Q: The target is a helix-turn-helix DNA-binding protein from Methylobacter sp. S3L5C.

Target sequence: MKSIETYIEEVKKKLKLATYAQTMQHLGMPRQAWTKIQKGQGVSAKNAIRIASALNIDPAEVLAVSMALQAENNETRNLWLRIAKDYETDHEEAI

Starting binder: SDELKEELLEIKDKYQRRISKRLPSDQPELKREVNEAIRKIAEEILSDDDPGQISESQVRWFRNFFRKLLAEIEDIIRERRRRRR

In silico complex, binder last:
Amino acid sequence: MKSIETYIEEVKKKLKLATYAQTMQHLGMPRQAWTKIQKGQGVSAKNAIRIASALNIDPAEVLAVSMALQAENNETRNLWLRIAKDYETDHEEAI
Amino acid sequence: SDELKEELLEIKDKYQRRISKRLPSDQPELKREVNEAIRKIAEEILSDDDPGQISESQVRWFRNFFRKLLAEIEDIIRERRRRRR
């Protein structure tokens, strides 16, 4: 399963941007949000939608990953991870 | 679009009720976190910071996301029933 950091790396690569600062600016996200993402923090639902739009993928995938990062217990985290994995698998099969 | 915001709130309330009925009482931490997540997701989408961002397609994926969430909860419940046997 991908992380939020990995999704941001994919945006940077897709748009051929030179820096993560430029990538965050493109997404309309503040630079300090990148530092929190590198530390494994989740993102808001609106920022998950912005990331997904840049990648042309279902926002549910990114949101499920973000919710897994925020989960307080293992059962809740596993629920979100199951959702994220199903969307990631469906995306790969559609390709 | 006040109509799309209203529809999103109806979807949130519908799935919160359905999920609350399906979650067993012996998993109060899961029930609490799932219900809080649903409320948080809806509030973040409904934020007035970007009032023009709610569209019919966003409402559709929101409904599909919660439908999938309910399906996964039911799978977890079935898996737990098998283990308790």

All structures and binding effects discussed here are computed, not measured.

Q: My colleague thinks the binder's E44D variant binds more poorly than the starting design. Is that true?

A: No, predicted binding is comparable, so the start remains the running best. In helix 2, the shorter aspartate keeps glutamate's contact with target S44 and its hydrogen bond to the target's A45 backbone.

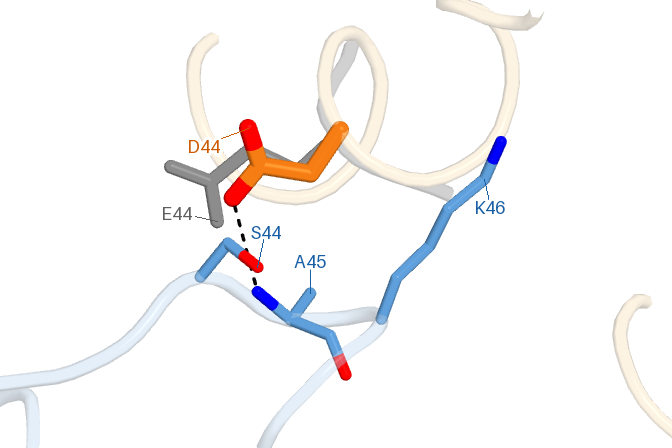
E44D near target S44, A45 and K46, with the old side chain gray, the new one orange and target residues blue. Each close-up shows one of several predicted models, with close polar atoms joined by dashes; some don't hold up in repeat predictions, and the text doesn't count them.

Q: Characterise the effect of F65Y on binding.

A: Strongly unfavourable in the prediction, with no reliable binding arrangement. F65, in helix 3, rests against target A60, L63 and W80. That hydrophobic patch probably accommodates an added hydroxyl poorly.

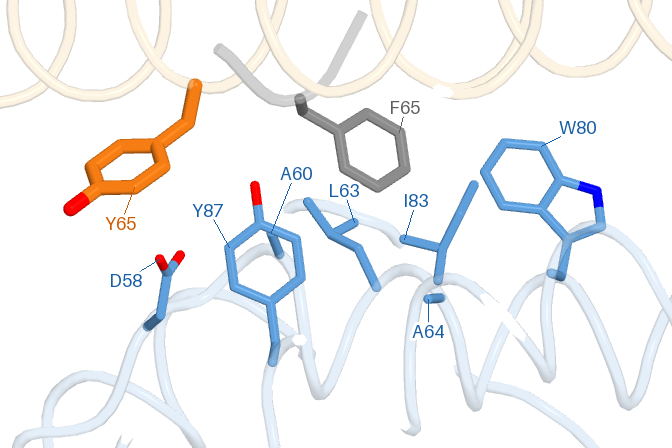
F65Y near target A60, L63 and W80.

Q: If we introduce E33H, should we expect improvement?

A: No, expect a decline. E33, in helix 2, hydrogen-bonds to target T76 and the target's E72 backbone. Histidine only leans on T76. Binder R32 gains a salt bridge to target E72, apparently too little compensation.

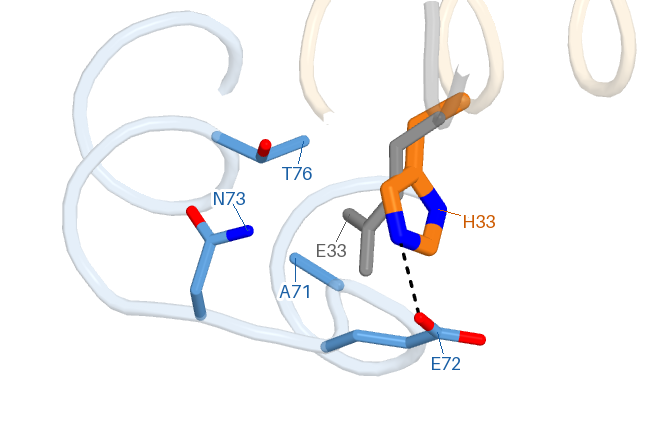
E33H near target E72 and T76.

Q: Does E33Y reduce affinity?

A: Yes, it reduces predicted affinity, and the binder's placement becomes uncertain. A bulky ring may be unable to reproduce glutamate's hydrogen bonds.

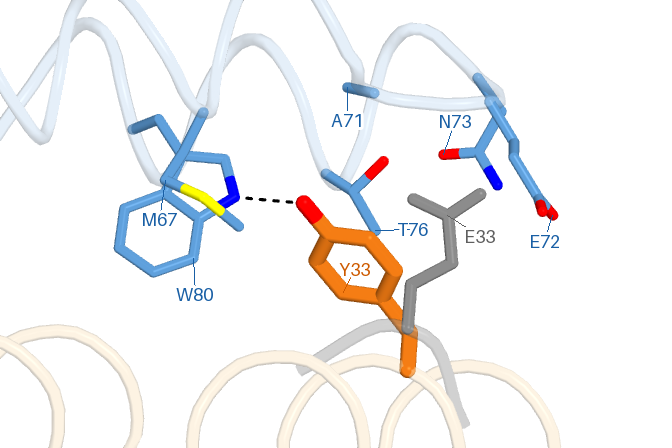
E33Y near target E72, T76 and W80.

Q: Does E33Y/E44Y bind less or more avidly than the running best?

A: Far less avidly, by prediction, again without a trustworthy structure. E33Y alone costs less, suggesting that tyrosine at binder position 44 adds to the penalty.

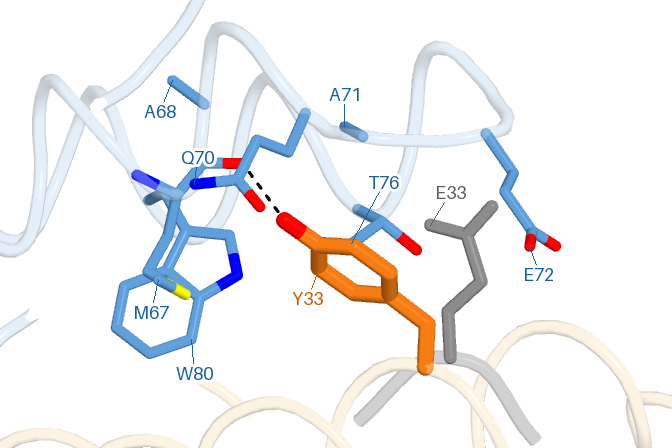
E33Y, from the double variant, near target A71, E72 and T76.

Q: Is my colleague right that E29L/E33N/E44W/Q58F binds more poorly?

A: Yes, predicted binding is much poorer, and no dependable complex emerges. Binder E29 and Q58 only graze the target, whereas E33 and E44 supply hydrogen bonds. Replacing those two may matter, but the four effects cannot be separated.

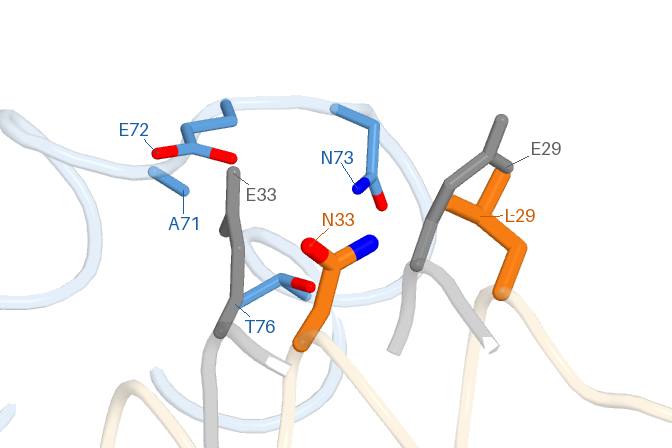
E33N and E29L near target E72, N73 and T76.

Q: Characterise the effect of D49T.

A: Neutral: predicted binding is essentially unaltered, and the running best stands. Neither side chain at this loop position makes steady contact with the target.

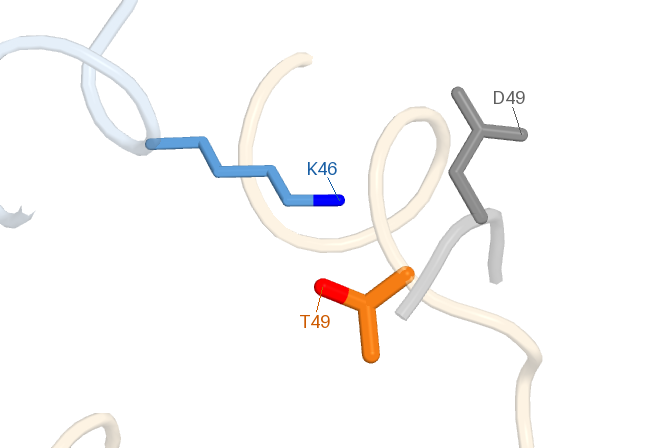
D49T near target K46.

Q: Should we expect L69I to improve the binder?

A: Yes, improvement is expected, and it becomes the running best. In helix 3, leucine touches target L79, W80 and I83. Isoleucine touches only W80, and binder F65 loses its own W80 contact. The branched shape may fit better, but the contacts do not explain the gain.

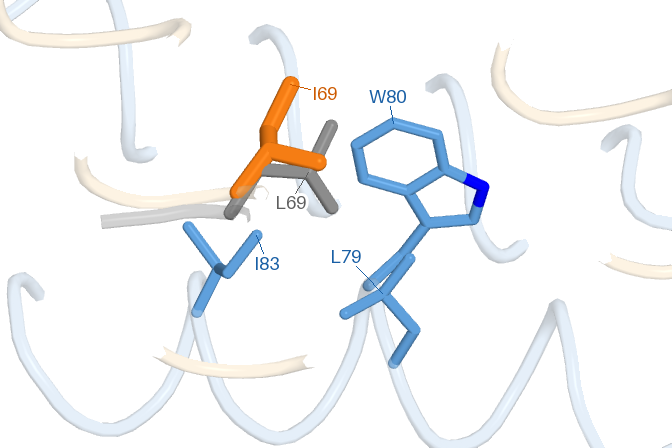
L69I near target L79, W80 and I83.

Q: Does S47F/F65I reduce affinity?

A: Yes, predicted affinity falls. Binder S47, in helix 2, brushes target K46, while phenylalanine there finds no steady partner. I65 keeps F65's contacts with target A60 and L63. Losing the aromatic ring may matter, but neither mutation is isolated.

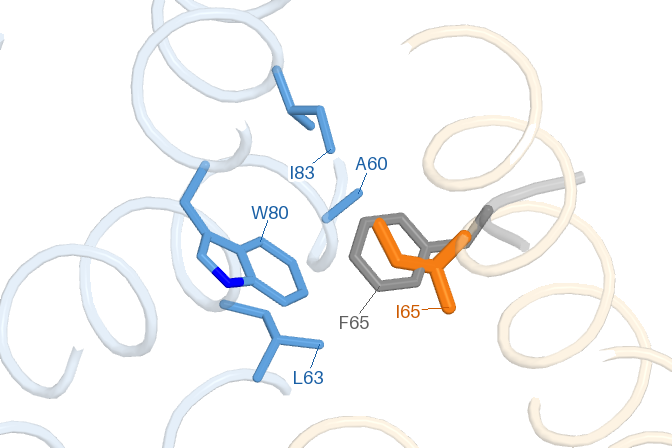
F65I near target A60, L63, W80 and I83.

Q: Does L30M bind less or more avidly than the running best?

A: More avidly in the model, so it joins L69I. Leucine, in helix 2, lies against target T76, whereas methionine reaches target E75 and L79. Its longer, flexible chain probably suits that surface. Binder E33's hydrogen bond with target N73 also shifts to that residue's backbone.

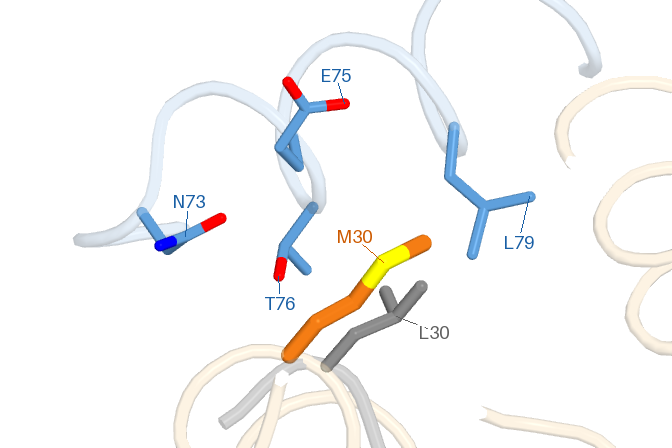
L30M near target E75, T76 and L79.

Q: My colleague expects Q27F/E29V/E33Q/I76M to bind more poorly. Does it?

A: No, it is predicted to bind more strongly, and all four mutations are kept. Loop position 27, previously free, now lays phenylalanine against target E75. V29 settles against target N73, and M76, in helix 3, adds target N78 to its contacts with L79 and R82.

Q33 hydrogen-bonds to the backbones of target Q70 and E72, without glutamate's negative charge beside target E72. That plausibly helps, although no single mutation can take the credit. Meanwhile, binder K40 and E44 lose their hydrogen bonds to target Q70 and A45, respectively.

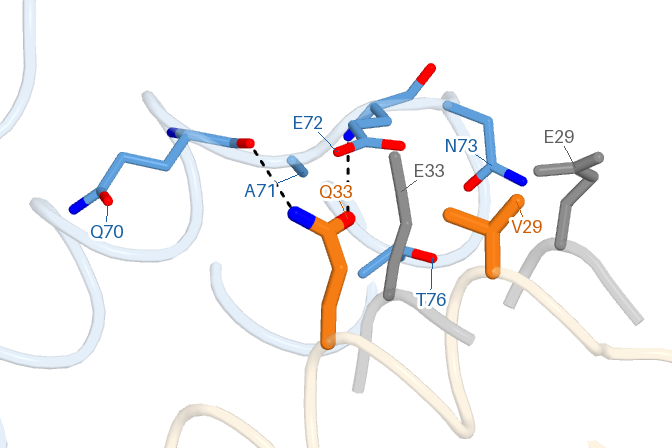
E33Q and E29V near target Q70, E72, N73 and T76.

Q: Characterise the effect of R22A/K40E.

A: Favourable: predicted binding improves, giving a new running best. Position 22, in helix 1, has no steady target contact before or after. In helix 2, K40 scarcely reaches target A45, but E40 packs against it and hydrogen-bonds to its backbone. This is the likelier source of the gain, though the mutations come together.

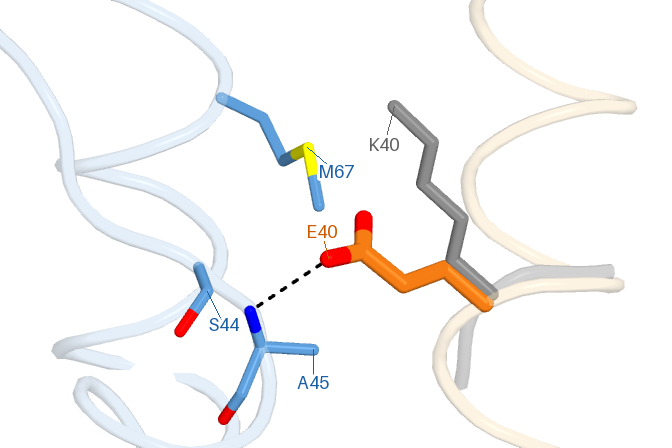
K40E near target S44, A45 and M67.

Q: If we introduce Q33H, should we expect improvement?

A: No, expect a decline. Histidine hydrogen-bonds to target W80 and touches target M67, but gives up glutamine's bonds to the target's Q70 and E72 backbones. As with E33H, losing backbone bonds seems to outweigh the gains.

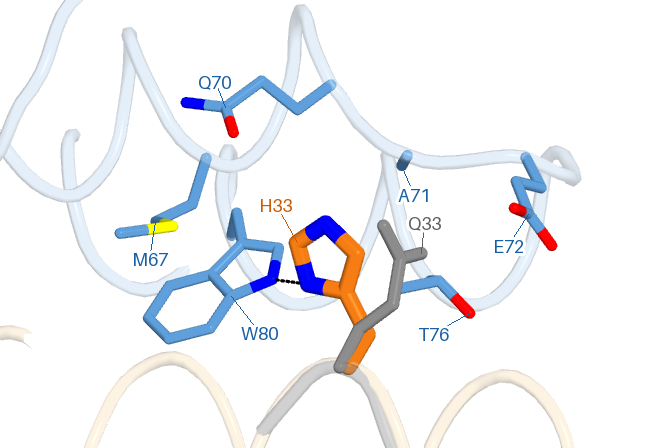
Q33H near target M67, Q70, E72 and W80.

Q: Does I69F reduce affinity?

A: Yes, predicted affinity drops sharply. Phenylalanine touches target W80 and I83, as isoleucine does in the running best. However, binder V29 loses target N73, M30 loses target E75, and Q33 trades its bond to target Q70 for bonds to M67 and W80. The larger ring probably displaces neighbouring helix 2.

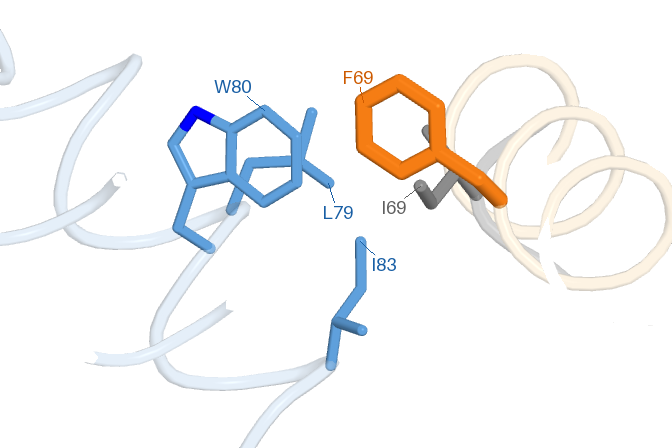
I69F near target L79, W80 and I83.

Q: Does E44V/D49V bind less or more avidly?

A: About equally avidly, by prediction, so neither mutation is kept. Valine 44 retains glutamate's contacts with target K46 and I49 and adds A45, while binder position 49 still has no steady partner. The charge at 44 appears dispensable.

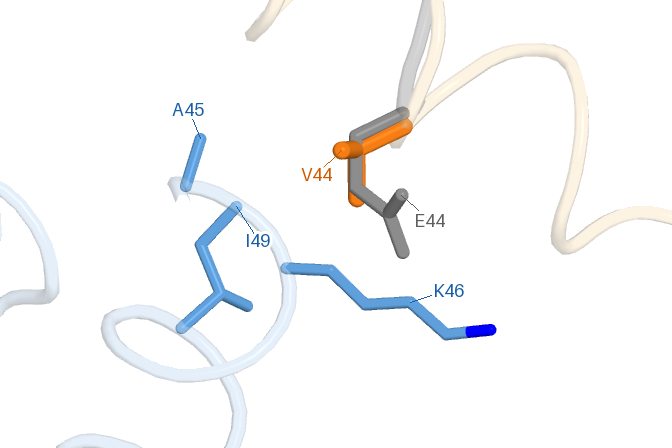
E44V near target A45, K46 and I49.

Q: Is my colleague right that F27L/R32N/I41Y/F65V binds more poorly?

A: Yes, far more poorly in the prediction. L27 only grazes target E75, and N32 loses arginine's salt bridge to target E72. In helix 2, Y41 leaves target L63 for I49 and P59. V65 keeps only target A60, losing L63, I83 and Y87. Reduced hydrophobic packing probably contributes, but the blame cannot be divided.

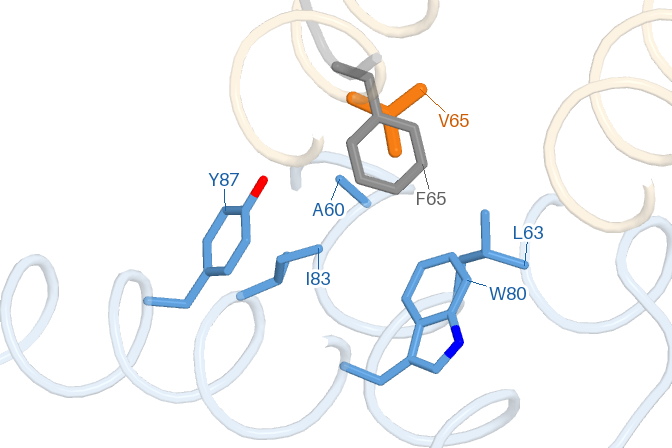
F65V near target A60, L63, I83 and Y87.

Q: Which design is best overall?

A: The one carrying R22A/Q27F/E29V/L30M/E33Q/K40E/L69I/I76M. It is predicted to bind far better than the start, with a confidently modelled interface.

Its sequence: SDELKEELLEIKDKYQRRISKALPSDFPVMKRQVNEAIREIAEEILSDDDPGQISESQVRWFRNFFRKILAEIEDMIRERRRRRR

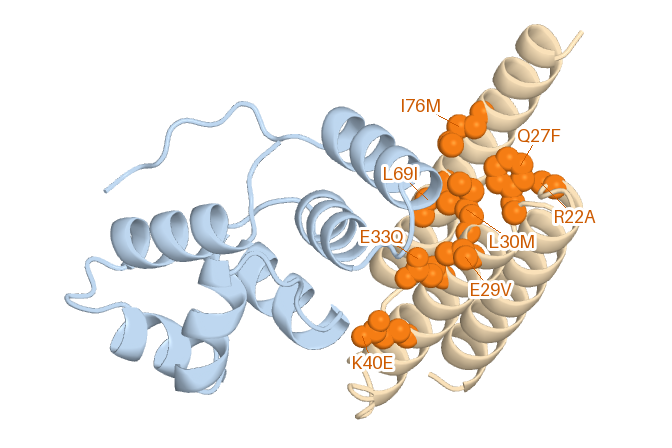
The final complex, with the target pale blue, the binder pale orange and side chains that differ from the start as orange spheres.

Q: What does this target want from a binder?

A: The predictions favour hydrophobic side chains of the proper size on helices 2 and 3. Binder I41, W61 and F65 cover the patch around target L63, and I69 meets target W80 and I83. Methionine suits position 30, where binder M30, I73 and M76 gather around target L79. Binder F27 and V29 extend the packing to target E75 and N73.

Around that core, the predictions favour hydrogen bonds to the target backbone, from glutamine at 33 and probably glutamate at 40. Complementary charges also feature: binder R32 pairs with target E72, binder K68 with target D86, and binder E72 and E79 with target R82.

Binder position 49 and modest side chains at 44 appear to offer latitude. The predictions disfavour histidine or tyrosine at 33, phenylalanine at 69 and tyrosine at 65, and every variant that replaces F65 fares worse.